# Designing a minibinder against a putative pre-16S rRNA nuclease

The target is a putative pre-16S rRNA nuclease from the Terrabacteria group.

Target sequence: MSKILGLDLGTKTLGIAISNVDATFAVAYENYVFPPYYYKKARAHVLAICAKENISEIALGYPLNTDGTVGERAKSAERFRDDLLREGSPPIVLVNETYTTLAATEELERLGYKKEQIKAQIDAVAAKYILETYLERKRSNERK

Starting binder: RKRKRKRKRAFVSFPRSFGSSSSSDEELFDEALASVLDVFLSSSSSPVNISARLSPVRRRKGWTTKIFEVEYEVEV

Nothing here is measured in a lab: the structures are computed, and each effect is judged from a model's prediction of the interface.

## The first strand and its neighbors

Binder F14, in the first strand, rests on target F25, while loop residue R58 lies near the like-charged target R110. What is the predicted binding verdict on F to L at position 14 with R to K at position 58?

Unfavorable: weaker binding. L14 only grazes target T24 and F25. K58 gains contact with target E107 and a hydrogen bond to Y129, but remains near R110. Elsewhere, binder F11 loses target L111, so poorer hydrophobic packing may outweigh the gains. The starting design remains the incumbent, the best so far.

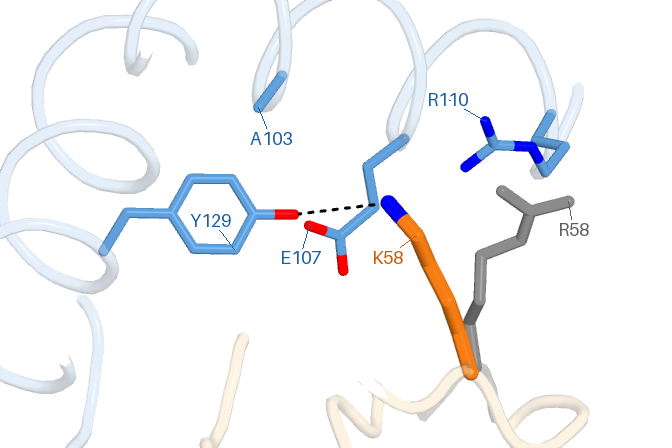
R to K at position 58 near target E107, R110 and Y129, with the old side chain gray, the new one orange and target residues blue. Each close-up shows one of several predicted models, with close polar atoms joined by dashes; the text follows the consensus of the predictions, so the two can differ.

Binder F11 pairs its backbone with target A28 and nestles among L108, L111, Y113, V125 and K128. On the binder's helix, E31 hydrogen-bonds to target N20 and touches F25, close to the acidic D22. Do F to L at position 11 and E to H at position 31 make the modelled association less stable?

Yes, it becomes less stable, and the model cannot place the binder reliably. Leucine may underfill the ring's pocket, though either replacement could be responsible.

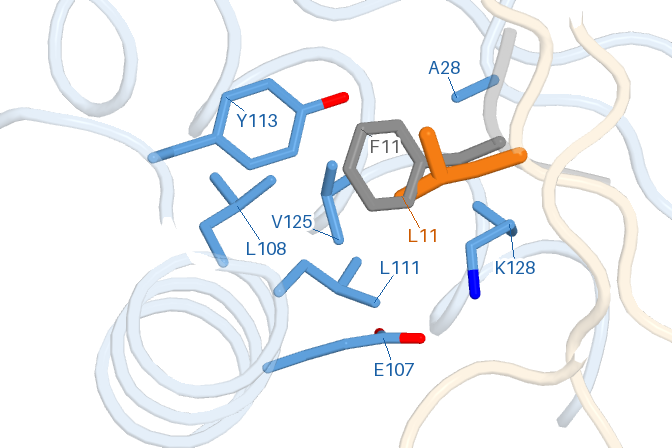
F to L at position 11, among target L108, L111, Y113 and V125.

Binder S13 pairs its backbone with target A26 and hydrogen-bonds to K128 and E132. Is a variant with S to L at position 13 and E to V at position 31 a predicted upgrade or downgrade?

A large downgrade, with no dependable binding position. Both replacements remove hydrogen-bonding groups, and leucine probably suits the charged target pair poorly.

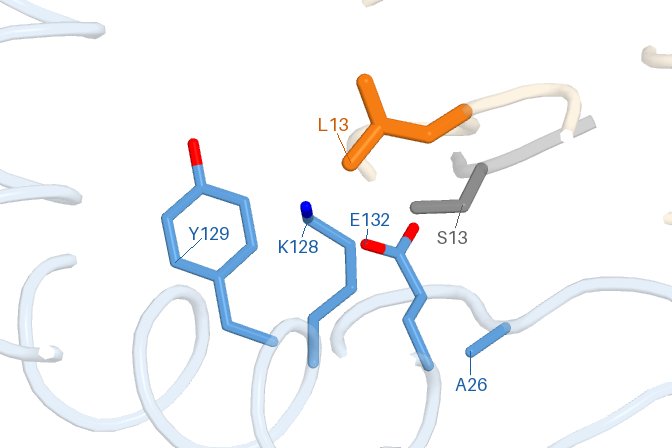
S to L at position 13, beside target A26, K128 and E132.

Would F to Y at position 11, in the largely hydrophobic pocket, with E to Y at position 31, beside target N20 and F25, be expected to raise or lower binding?

Lower it sharply, most likely. No trustworthy complex emerges. A buried hydroxyl at 11 or a bulky ring at 31 could each be costly.

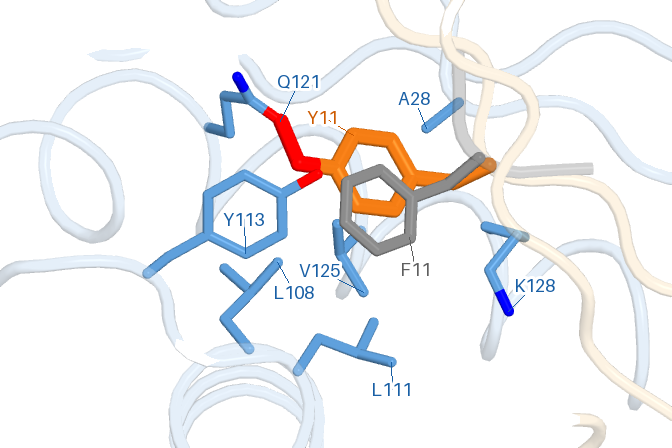
F to Y at position 11, near target L108, Y113, Q121 and V125.

Binder V12, next to the pocket-filling F11, lies against target F25 and V27. What is the computed verdict on F to M at position 11 with V to L at position 12?

Unfavorable: much weaker binding, with the binder's placement uncertain. Both residues stay hydrophobic, so shape may matter here: methionine lacks the flat ring, and leucine favors strands less than valine does.

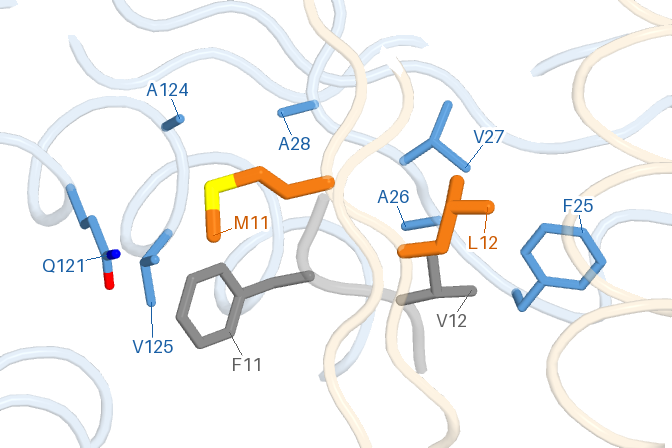
F to M at position 11 and V to L at position 12, near target F25, V27, A28 and V125.

## The helix and nearby loops

Binder L28 and E31 both touch target F25, and E31 also bonds to N20. Do L to Y at position 28 and E to A at position 31 destabilize the predicted association?

Yes, greatly, and the model finds no convincing arrangement. Tyrosine may crowd target F25, or the lost hydrogen bond may matter; this variant cannot separate the two.

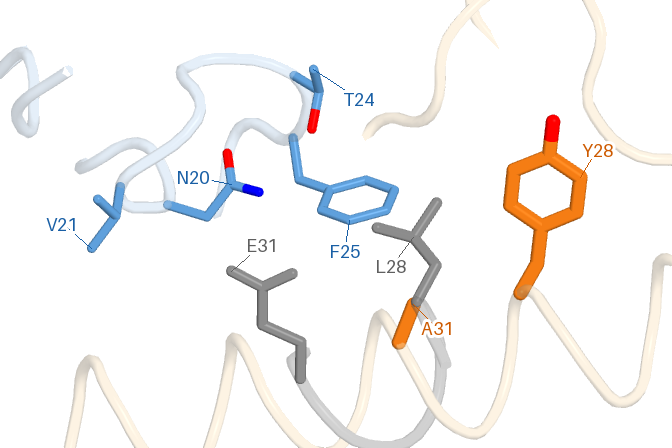
L to Y at position 28 and E to A at position 31, near target N20 and F25.

Binder R16, in the loop after the first strand, has no lasting target contact. V39, on the helix, touches target Y29. Are R to P at position 16 and V to L at position 39 a predicted upgrade or downgrade?

A large upgrade, and this variant becomes the incumbent. P16 rests against target R139, L39 reaches both V27 and Y29, and binder F40 joins it there. Binder S55 gains a hydrogen bond to target E107, although F14 and V36 lose their contacts. Proline may stiffen the loop while leucine's longer reach fills out the hydrophobic patch, but neither can be credited alone.

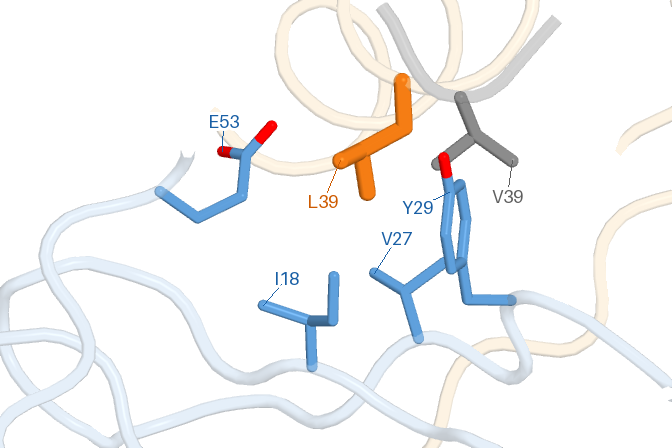
V to L at position 39, near target V27 and Y29.

Binder P16 now touches target R139, and F40 covers V27 and Y29. Relative to the incumbent, would P to A at position 16 with F to V at position 40 be expected to raise or lower binding?

Lower it considerably, most likely. The binder no longer settles reliably on the target. Alanine probably loosens the loop, and valine may be too short to span the patch.

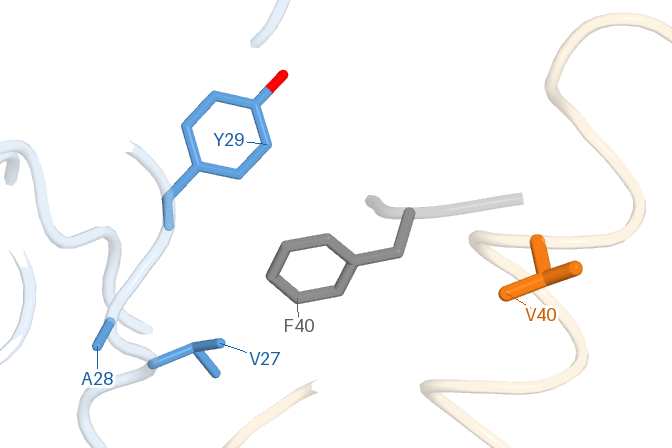
F to V at position 40, laid onto the incumbent's pose beside target V27 and Y29.

In the incumbent, binder F11 touches target E107 as well as its earlier neighbors, while loop residue R60 only brushes T133. What is the predicted verdict on F to Y at position 11 with R to E at position 60?

Unfavorable: far weaker binding. Y11 keeps the backbone pairing and hydrogen-bonds to target Y113 and Q121, but gives up E107 and L111. E60 holds no contact, and binder P56 loses target R110 and L111. The hydroxyl may draw the ring away from its best packing, though the charge reversal could also contribute.

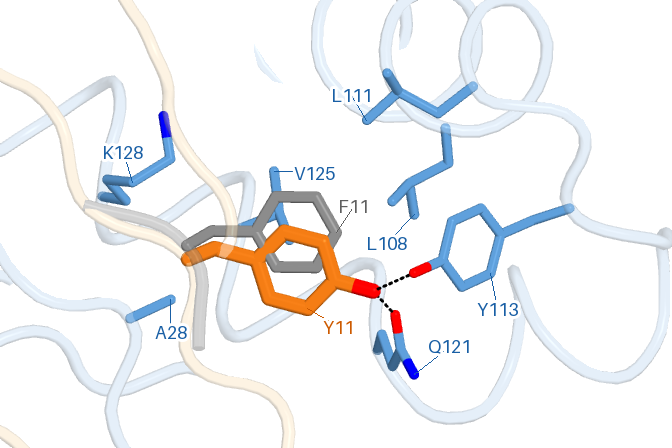
F to Y at position 11, among target L111, Y113, Q121 and K128.

Binder A32 sits against target F25, and P16 against R139. Do P to D at position 16 and A to M at position 32 make the computed association less stable?

Yes, much less stable. M32 still touches target F25, but D16 forms no lasting salt bridge with R139, which meets binder P15 and S17 instead. Binder S55 and P56 lose their hydrogen bonds to the target. A rearranged loop or a crowded helix face could explain the decline.

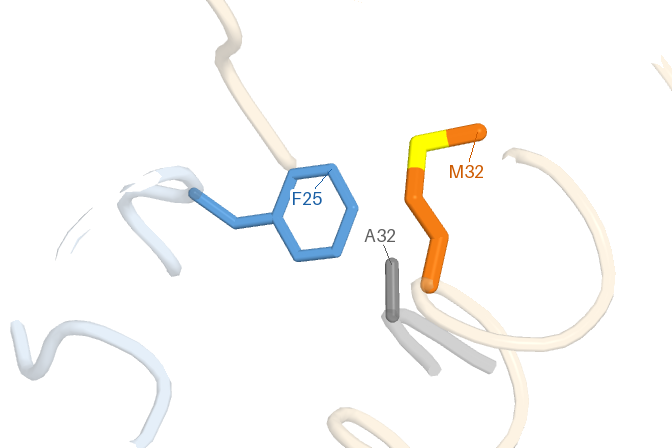
A to M at position 32, beside target F25.

Binder S22, at the start of the helix, makes no regular target contact. E31 still touches target N20 and F25, close to D22. Is S to E at position 22 with E to A at position 31 a predicted upgrade or downgrade?

An upgrade, and the new incumbent. Binder E22 stays clear of the target, while A31 keeps contact with F25. Relieving repulsion from target D22 may repay the lost hydrogen bond, and both new residues favor helices. Removing the charge is no guarantee, since H, V, Y and A at 31 all fared poorly with other partners. The result casts suspicion on the earlier tyrosine at 28, though the background differs.

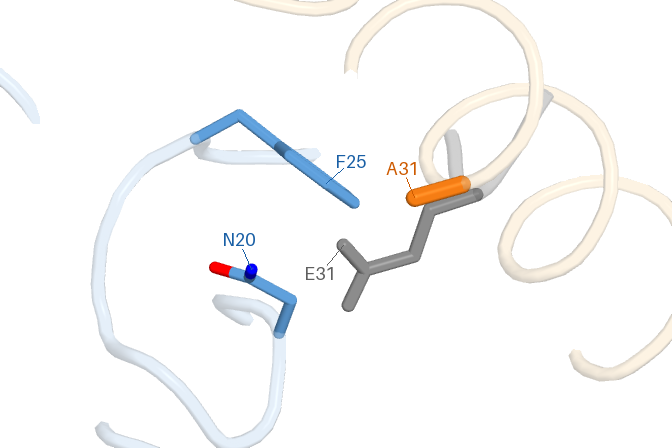
E to A at position 31, near target N20 and F25.

## The third strand and the interface rim

Binder T65, in the third strand, hydrogen-bonds to target K128, while F29 on the helix has no persistent target contact. Would F to H at position 29 with T to R at position 65 be expected to raise or lower binding?

Lower it steeply, most likely, leaving no reliable bound model. Arginine brings positive charge toward the target's lysine, and losing F29 might disturb the binder's own core.

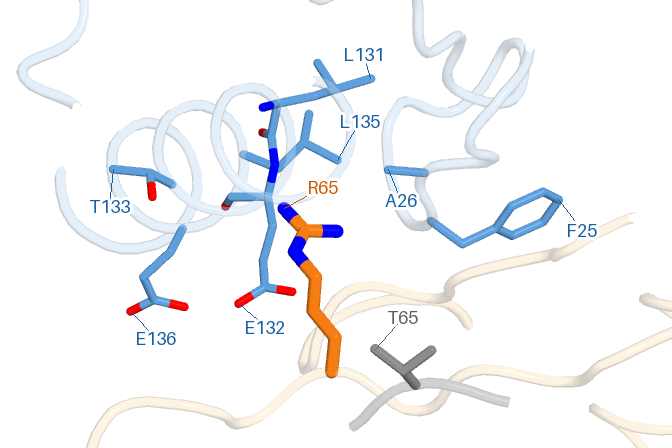
T to R at position 65, laid onto the incumbent's pose with target L131, E132 and L135.

Binder R59, in a loop, lies on target Y129 and forms a salt bridge with E132. What is the modelled verdict on R to V at position 59 with T to R at position 65?

Unfavorable: much weaker binding, and an unresolved placement. Valine cannot make the salt bridge, which may compound the disturbance at target K128.

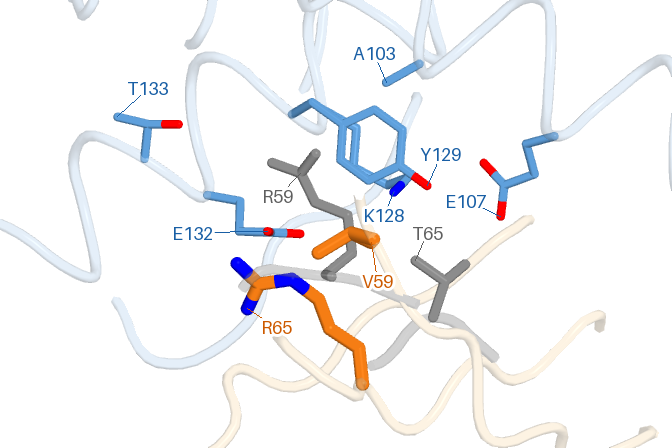
R to V at position 59 and T to R at position 65, laid onto the incumbent's pose near target K128, Y129 and E132.

Binder S43 is a loop residue without a regular target partner. Does S to R at position 43, together with T to R at position 65 beside target K128, destabilize the predicted association?

Yes, severely, and again no credible complex appears. Arginine at 65 is common to three large losses, making it the likeliest cause, although it is never tested alone.

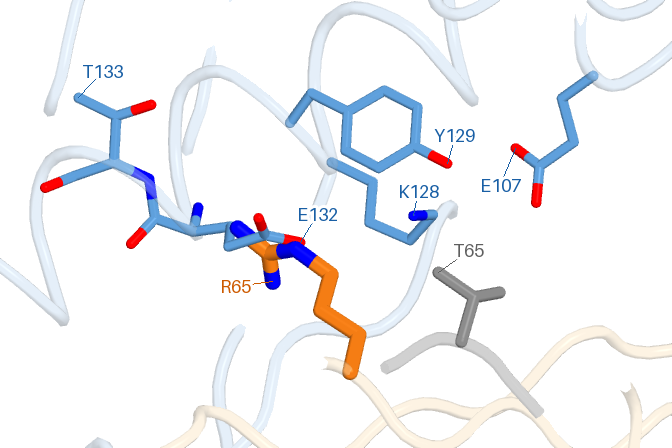
T to R at position 65, laid onto the incumbent's pose near target E107 and K128.

Neither binder S42, in a loop, nor E71, in the third strand, keeps contact with the target. Are S to R at position 42 and E to V at position 71 a predicted upgrade or downgrade?

A large downgrade, with no well-defined binding position. The contacts do not explain it. Both replacements make an already basic binder more positive, and an effect on its fold is possible.

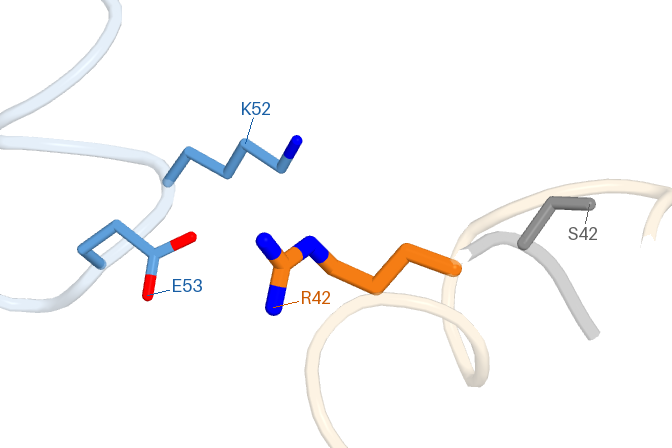
S to R at position 42, laid onto the incumbent's pose near target K52 and E53.

Binder R9, in the first strand, lies against target Y113 and hydrogen-bonds to it, while F40 covers V27 and Y29. Would R to Y at position 9 with F to I at position 40 be expected to raise or lower binding?

Lower it greatly, most likely. Y9 merely skims target Q121, I40 holds no contact, and binder L39 loses target V27. Like valine, isoleucine may lack the reach of the ring, though the loss at Y113 could matter as much.

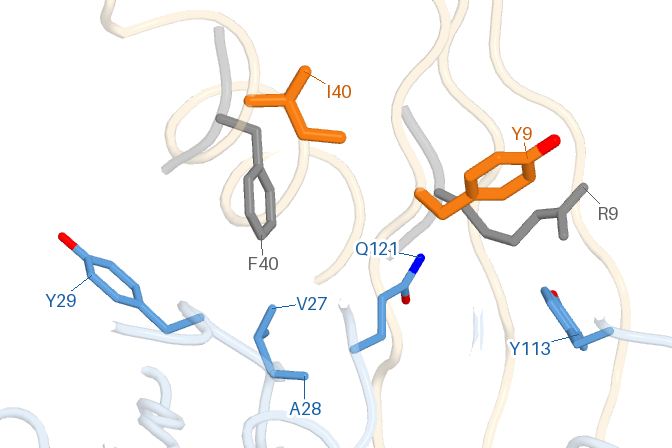
R to Y at position 9 and F to I at position 40, with target V27, Y29, Y113 and Q121.

Binder P16 and T65 meet the positively charged target R139 and K128, respectively. What is the predicted verdict on P to E at position 16 with T to E at position 65?

Unfavorable: far weaker binding. E16 finds no lasting partner. E65 forms a salt bridge with target K128 but also approaches the acidic E107, which loses its contacts with binder F11 and S55. Among such mixed charges, a small neutral residue may fit better than either charge, though losing proline could also account for the drop.

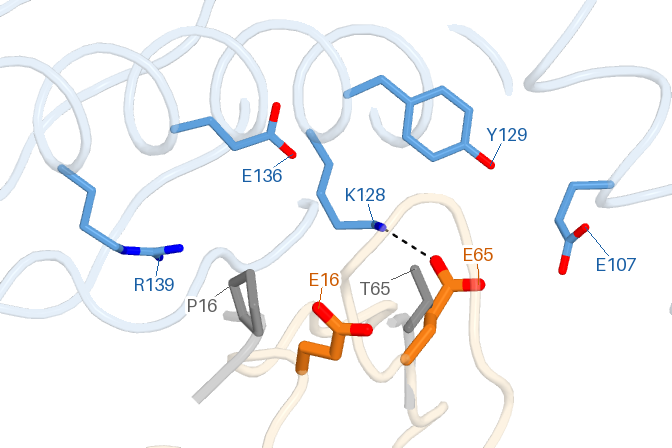
P to E at position 16 and T to E at position 65, near target E107, K128 and R139.

## What the target wants from a binder

The best design carries P16, E22, A31 and L39. It is predicted to bind far better than the start, with a confidently modelled interface.

Final binder: RKRKRKRKRAFVSFPPSFGSSESSDEELFDAALASVLDLFLSSSSSPVNISARLSPVRRRKGWTTKIFEVEYEVEV

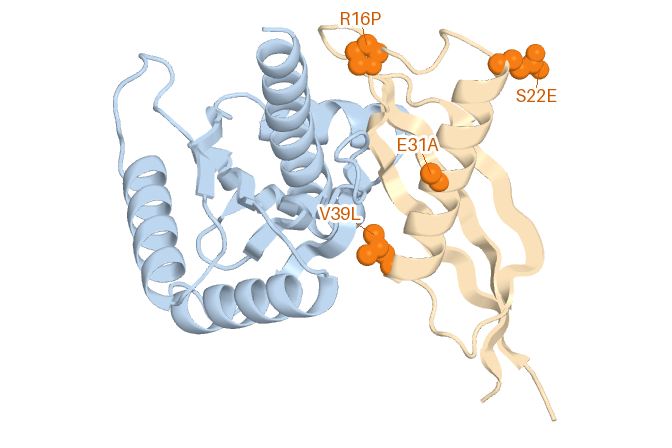
The final complex, with the target pale blue, the binder pale orange and side chains that differ from the start as orange spheres.

Because replacements come in pairs, preferences at single positions are inferences. The predictions favor a first strand paired with target A26 and A28, with phenylalanine at binder position 11 filling the pocket around target L108, L111 and V125. They favor keeping valine at 12, a small hydrogen-bonding serine at 13 and arginine at 9 against target Y113.

On the binder's helix, they favor leucine at 28 and small residues at 31 and 32 around target F25, with L39 and F40 covering target V27 and Y29. Around the rim, they favor proline at 16 against target R139, arginine at 59 for E132 and neutral threonine at 65 for K128.

They disfavor replacing the rings at 11 and 40, adding bulk beside target F25, giving up proline at 16 and placing either charge at 65. A new hydrogen bond or salt bridge is no assurance of better predicted binding when existing contacts are lost along with it.